Reading the interface of a minibinder against a Spo0E family phosphatase

The starting design is a 94-residue minibinder that lays its first and third helices against an Acinetobacter aspartyl-phosphate phosphatase of the Spo0E family. All structures and binding effects described here are predictions, and none has been measured.

Target sequence: MTDTVQARKDLEFCSAELSKYQDLSRVGLRHSELIAIDNVMIRLKEQIKNLRSVLIYEHKYPINHFD

Starting binder: PSQIAILARLVNILAPHLFALARRLGLSKGEASRIVRVARRKGEAAVRKFDRIARAKGSLSQDEQNAIIALIVSAFHDGIMEVKRRHRERTGLQ

A model of the two together, with the target as the first chain:
């Protein structure tokens, strides 16, 4: 229950952060700046994917065992 | 290329983009310049933070570098939101 609340807050935060990068124009950025921005965005997208998986799993499947 | 040069260049590229957006949405040159100056100041402060941490530790981890990039991006996104807010004030009332 409380894990779901924190995961939702984290998802909202990561989604808001990702949108800031998506709002920026990339015109005139060189390869090095593009790589730097893309690295951050990739990590945010991975975090969002993982958080969505946690939220879906906790609502759909009983937890059998913690390894 | 040095990491500080990459971060400084990011600030210098994002600034004219913010200025152009402000002008396209009808803000005066003075208004656009002031908004950009605030964003540049925040971005340059983030670059100086990078420099201080690097001097103290010798280098920054990837997570620390990403945090500095996030500060720069946030500074210019704040500028975008201010431009949009001023645009809404002018078009939403008059």
């Amino acid at each position: 229950m409380t894990d779901t609340v924190q995961a939702r807050k984290d998802l909202e935060f990561c989604s808001a952060e990702l949108s800031k990068y998506q709002d920026l124009s990339r015109v005139g950025l060189r390869h090095s700046e593009l790589i730097a921005i893309d690295n951050v965005m990739i990590r945010l997208k991975e975090q969002i994917k993982n958080l969505r998986s946690v939220l879906i799993y906790e609502h759909k499947y009983p937890i059998n065992h913690f390894d | 290329p040095s990491q500080i040069a990459i971060l400084a260049r990011l600030v210098n590229i994002l600034a004219p983009h913010l200025f152009a957006l402000a002008r396209r949405l009808g803000l005066s040159k003075g208004e656009a310049s002031r908004i950009v100056r605030v964003a540049r100041r925040k971005g340059e402060a983030a670059v100086r933070k990078f420099d201080r941490i690097a001097r103290a530790k010798g280098s920054l981890s990837q997570d620390e570098q990403n945090a500095i990039i996030a500060l720069i991006v946030s500074a210019f996104h704040d500028g975008i939101m201010e431009v949009k807010r001023r645009h809404r004030e002018r078009t939403g009332l008059q």

Binder helix 1 follows the target loop from Leu24 to Arg30 and reaches Ser32 and Glu33. Helix 3 crosses the target helices on either side of that loop. Mutations always refer to the binder, and each mutant is built on and compared with the incumbent, the best design so far.

What does S74D do, given that Ser74 in helix 3 hydrogen-bonds to target Lys20? It is computed to be unfavorable. No reliable pose emerges, so it is unclear why a carboxylate beside a lysine does not help.

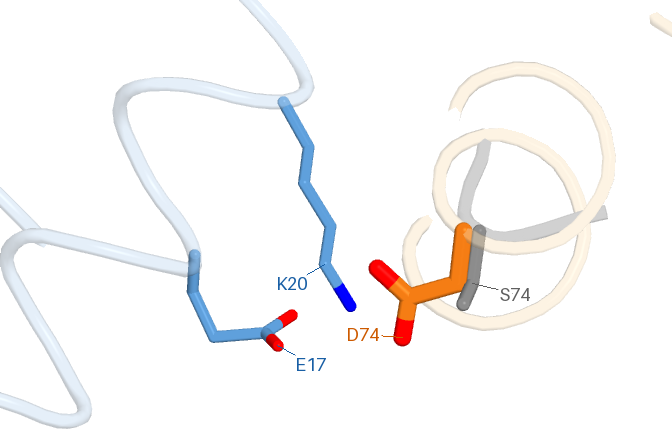
S74D overlaid on the incumbent's pose, with the old side chain gray, the new one orange, and target Glu17 and Lys20 blue. Each close-up shows one of several predicted models, with close polar atoms joined by dashes; the text counts only contacts that most of the models share.

Arg9 in helix 1 forms a salt bridge with target Glu33 but also lies against the like-charged Arg30. How does R9A fare? It is predicted to be severely damaging and yields no dependable pose. The salt bridge and packing probably outweigh any repulsion.

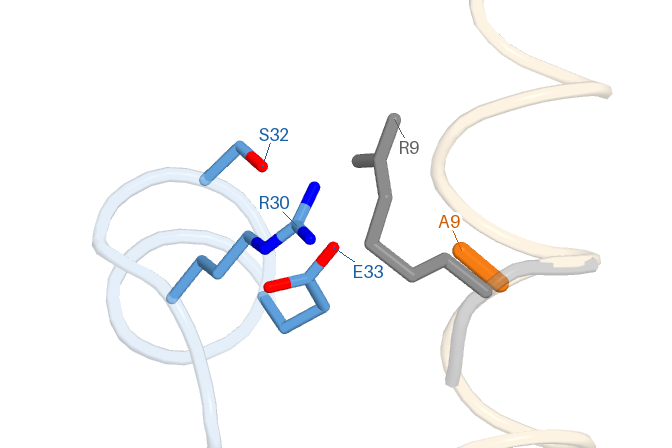
R9A overlaid on the incumbent's pose, near target Arg30, Ser32 and Glu33.

What follows from P16R, at a helix 1 position with no persistent target contact? The modelled interaction gets much stronger, and this mutant becomes the incumbent. Arg16 makes no persistent contact either. Proline lacks the backbone NH used in helical hydrogen bonding, so replacing it may steady the helix.

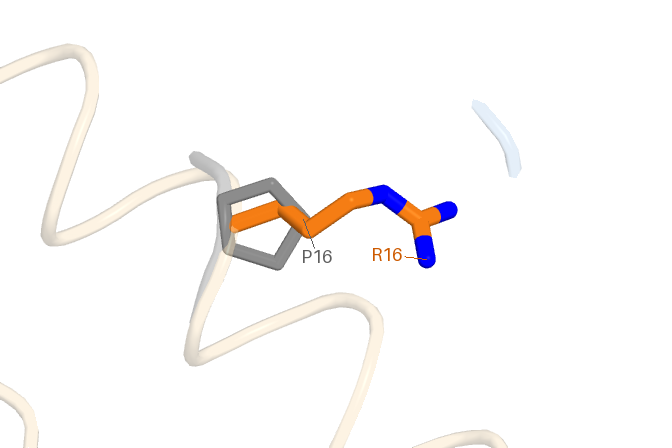
P16R, with no target residue close enough to draw.

How does L10V/I13V/S74A/H77N compare? In the incumbent, Leu10, Ile13 and His77 rest on target Glu33, Leu29 and Lys20 respectively, while Ser74 grazes that lysine. The mutant underperforms badly in silico, with no reliable pose. Shrinking side chains on both helices may remove too much packing, though no single mutation can be blamed.

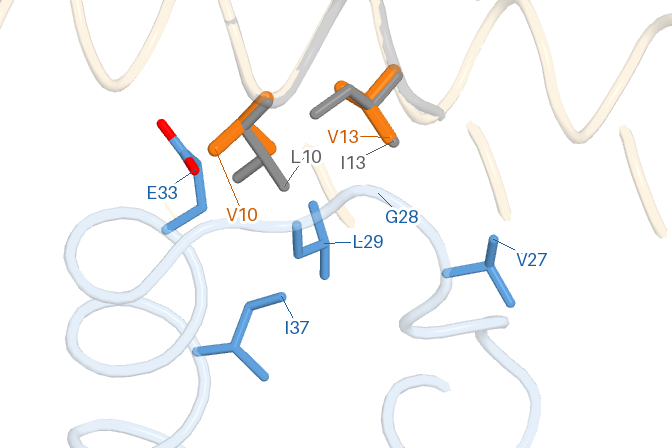
I13V and L10V overlaid on the incumbent's pose, near target Leu29, Glu33 and Ile37.

Leu14 in helix 1 leans on target Leu24, so what does L14A change? It is predicted to be tolerated, and the incumbent stays. Ala14 loses the contact and binder His17 loses its hydrogen bond to target Ser25, while binder Leu10 picks up target Leu29, perhaps in compensation.

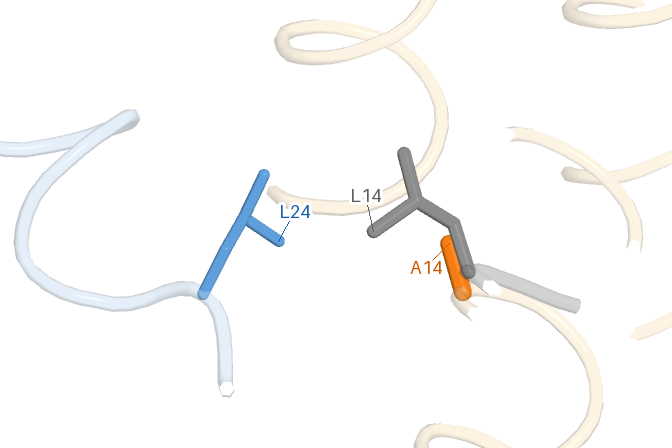
L14A beside target Leu24.

What happens when V73L adds a carbon to the helix 3 valine nestled among target Lys20, Tyr21 and Leu24? It is predicted to destabilize the complex greatly. There is no trustworthy pose to inspect, but the site may be too tight for leucine's longer reach.

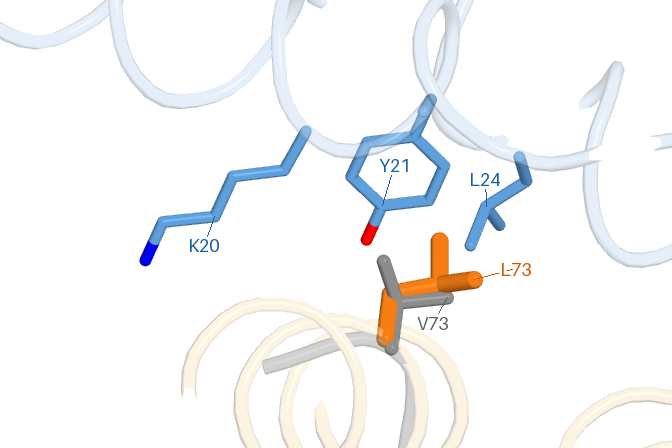
V73L overlaid on the incumbent's pose, among target Lys20, Tyr21 and Leu24.

Where does I6V/I13V/H17Q/I68A rank? Ile6 touches target Ser32 and Glu33, Ile13 touches target Leu29, His17 hydrogen-bonds to the target backbone at Ser25 and Val27, and Ile68 has no lasting contact. The modelled interaction is about unchanged, and the incumbent stays. Both valines keep their partners, Val13 adds target Gly28, and Gln17 makes both hydrogen bonds, suggesting that its amide can stand in for histidine's ring.

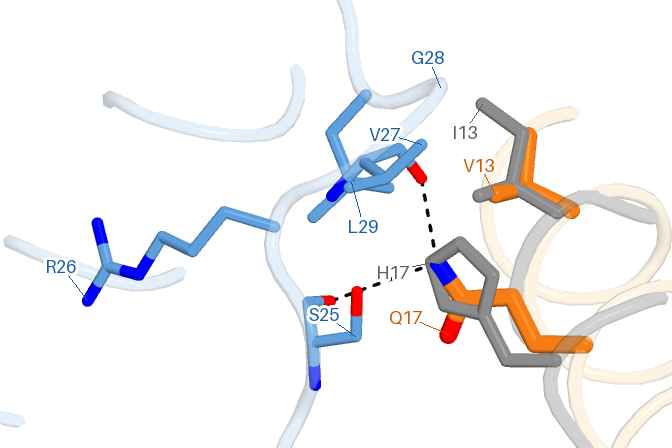
H17Q and I13V along the target loop from Ser25 to Leu29.

Asp63 in helix 3 forms a salt bridge with target Arg43. What is the effect of D63R? It is computed to be highly unfavorable, leaving no credible pose. The reversal probably turns attraction into repulsion between two arginines.

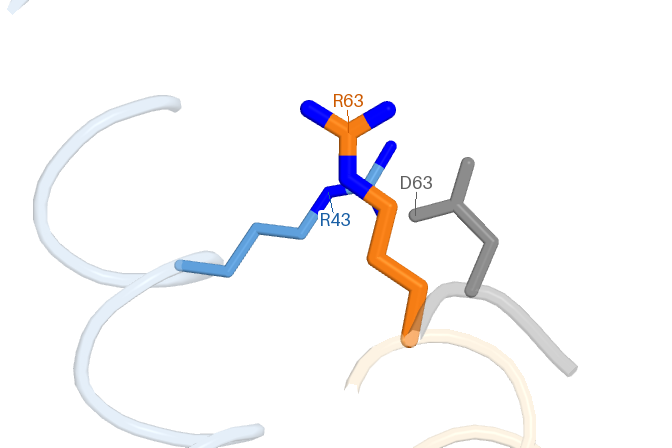
D63R overlaid on the incumbent's pose, beside target Arg43.

How does L10F fare, where the helix 1 leucine rests against target Glu33? The modelled interaction gets much weaker. Phe10 reaches target Leu29 and Ile37 as well as Glu33, so the contacts do not explain the loss, although the rigid ring might crowd the interface.

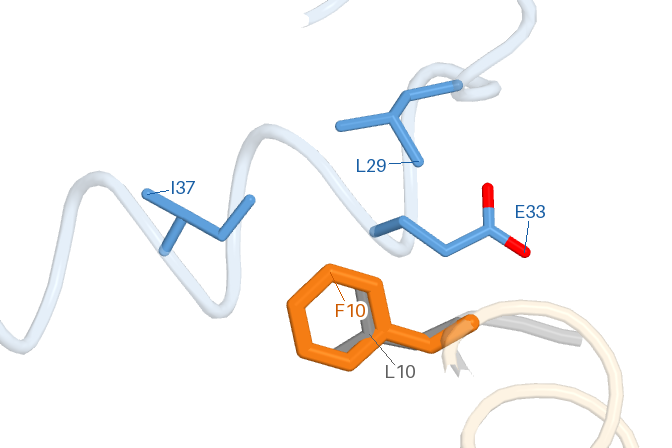
L10F with target Leu29, Glu33 and Ile37.

What comes of P1L, at the terminal proline that just brushes target Ser32? It is computed to be neutral and is not kept. Leu1 finds no lasting contact, so this end of the chain probably contributes little.

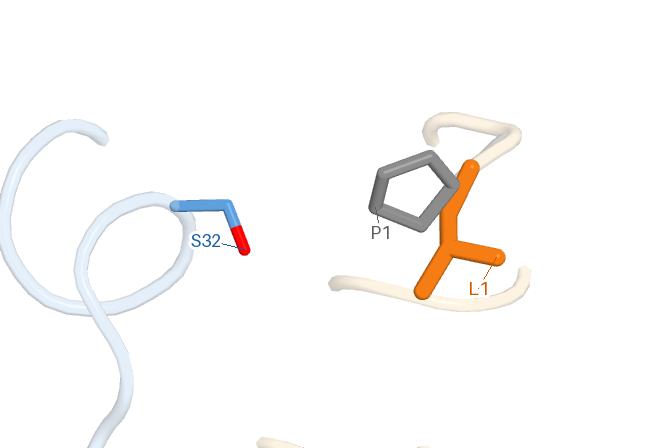
P1L near target Ser32.

What does I13L/D63A/I69Y/V73L do? Ile13 meets target Leu29, Asp63 pairs with target Arg43, Ile69 covers target Ala36 and Val40, and Val73 sits among target Lys20, Tyr21 and Leu24. The combination is predicted to be very damaging, and no reliable pose forms. V73L alone causes a large loss and could suffice here, so the other mutations cannot be judged.

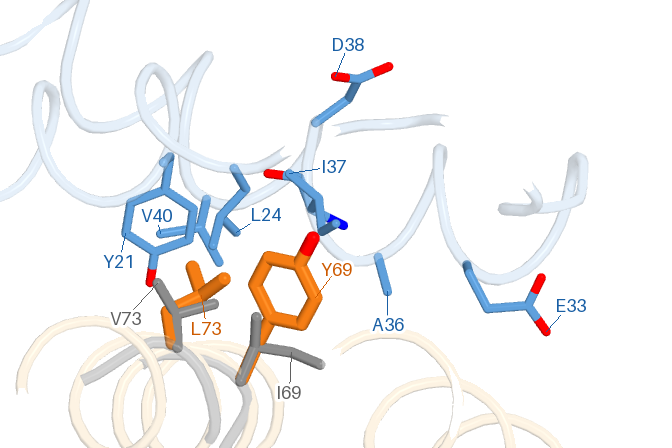
V73L and I69Y overlaid on the incumbent's pose, near target Tyr21, Leu24, Ala36 and Val40.

How does I69F suit the helix 3 position that covers target Ala36 and Val40? It underperforms in silico by a wide margin. Its placement is uncertain, but an aromatic ring plausibly needs more room than these facing helices allow.

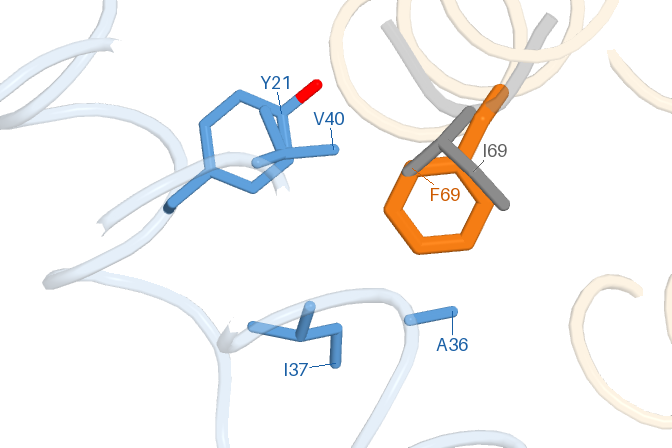
I69F with target Tyr21, Ala36, Ile37 and Val40.

His17 lies along target Ser25 and Val27 and hydrogen-bonds to their backbone. What does H17M bring? It is predicted to destabilize the complex sharply, with no dependable pose. Methionine cannot supply the hydrogen bonds that histidine and glutamine share, which is the likely reason.

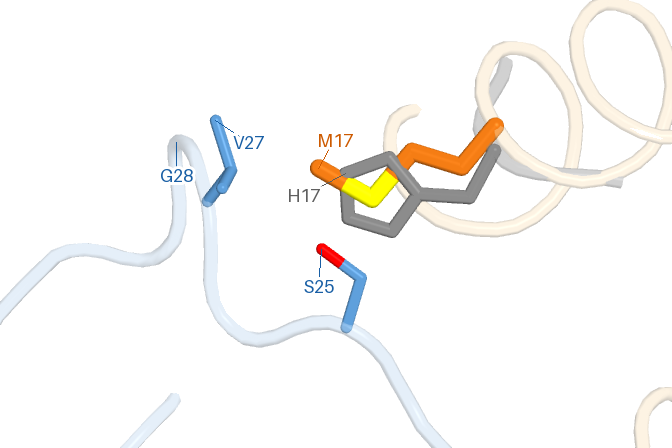
H17M overlaid on the incumbent's pose, near target Ser25, Val27 and Gly28.

How does I6T/R9M/D63L/I69V compare? Ile6 touches target Ser32 and Glu33, and Ile69 covers target Ala36 and Val40. Arg9 and Asp63 form salt bridges to target Glu33 and Arg43, with Arg9 also bonding to the target's Gly28 backbone. The mutant is computed to be strongly unfavorable and has no credible pose. Removing both charges is a plausible cause, though the mutations are not separated here.

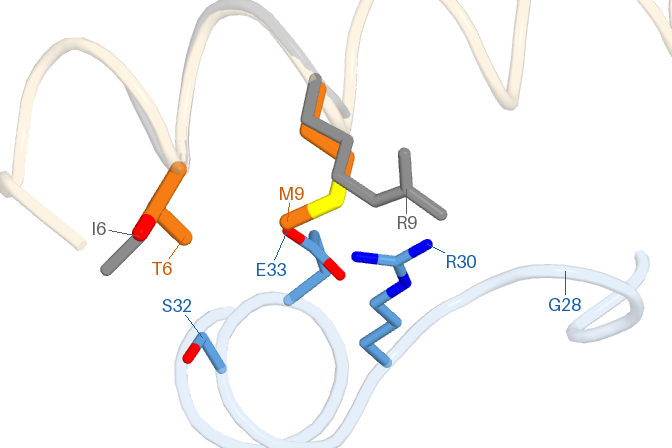
R9M and I6T overlaid on the incumbent's pose, near target Gly28, Arg30, Ser32 and Glu33.

What happens when I6Y replaces the helix 1 isoleucine that touches target Ser32 and Glu33? The modelled interaction gets weaker. Tyr6 retains only the contact with Ser32, suggesting that a compact aliphatic group fits this spot better.

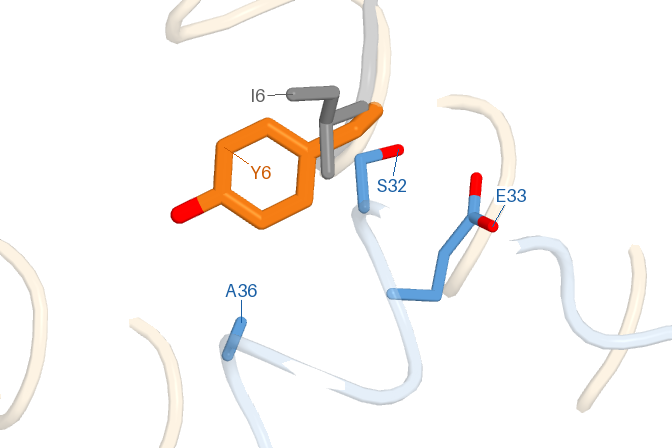
I6Y with target Ser32, Glu33 and Ala36.

What does I69V do alone, shortening the side chain over target Ala36 and Val40? It is predicted to be advantageous and joins P16R in the incumbent. Val69 keeps both partners, so no new contact explains the gain. Together with I69F, the result suggests that less bulk lets the helices settle together.

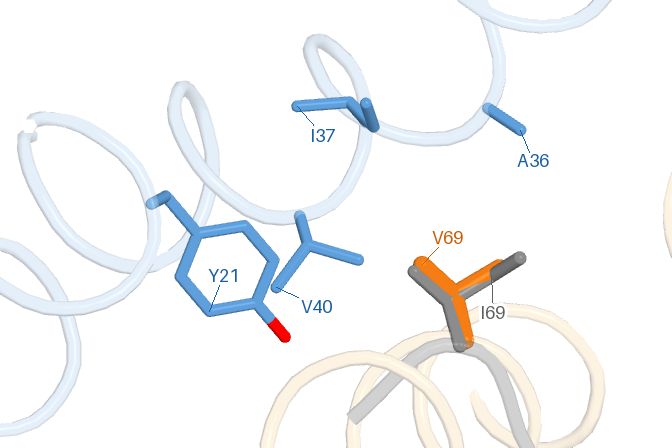
I69V with target Tyr21, Ala36, Ile37 and Val40.

Where does N12R/I68A/H77W/I80K stand? Asn12 and Ile68 have no persistent contacts, while on helix 3 His77 rests on target Lys20 and Ile80 skims target Leu24. The mutant outperforms the incumbent in silico and replaces it. Trp77 spreads over target Lys20 and Asp23, and Lys80 forms a salt bridge with that aspartate. Binder Ile13 gains target Gly28, while His17 and Val73 lose their packing against target Val27 and Lys20 respectively. The broader ring and new charge pair may account for the gain, but neither is tested alone.

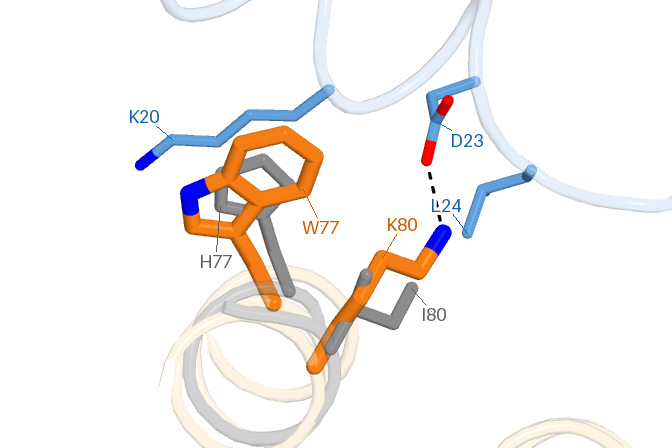
H77W and I80K with target Lys20, Asp23 and Leu24.

Gln62 in helix 3 lies against target Asn39. What does Q62E change? It is predicted to be tolerated without benefit, so the incumbent stays. Glu62 forms a salt bridge with target Arg43, which may add little because binder Asp63 already pairs with that residue.

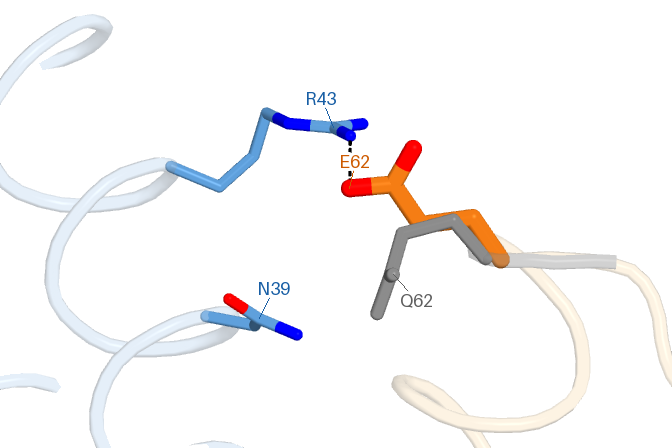
Q62E with target Asn39 and Arg43.

The best design overall carries N12R/P16R/I68A/I69V/H77W/I80K. It far outperforms the start in silico, and its interface is predicted with confidence.

Final binder: PSQIAILARLVRILARHLFALARRLGLSKGEASRIVRVARRKGEAAVRKFDRIARAKGSLSQDEQNAAVALIVSAFWDGKMEVKRRHRERTGLQ

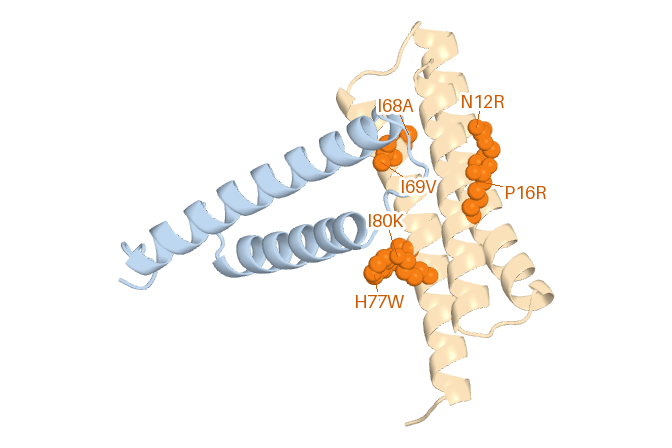
The final complex, with the target pale blue, the binder pale orange, and side chains that differ from the start as orange spheres.

Against this target, the predictions favor compact hydrophobic contacts flanked by matched charges. On binder helix 1, they favor isoleucine or valine at 6 and 13, arginine at 9 for target Glu33, and a hydrogen-bonding histidine or glutamine at 17 for the target's loop backbone. Arginine is much preferred to proline at 16, although neither holds a target contact.

On helix 3, they favor aspartate at 63 for target Arg43, valine at 69 over target Ala36 and Val40, and valine at 73 against target Tyr21 and Leu24. Tryptophan at 77 and lysine at 80 engage target Asp23, though their support comes only from a combined mutant. The predictions argue against aromatic rings at binder positions 6, 10 and 69, leucine at 73, aspartate at 74, methionine at 17, and giving up the salt bridges at 9 and 63.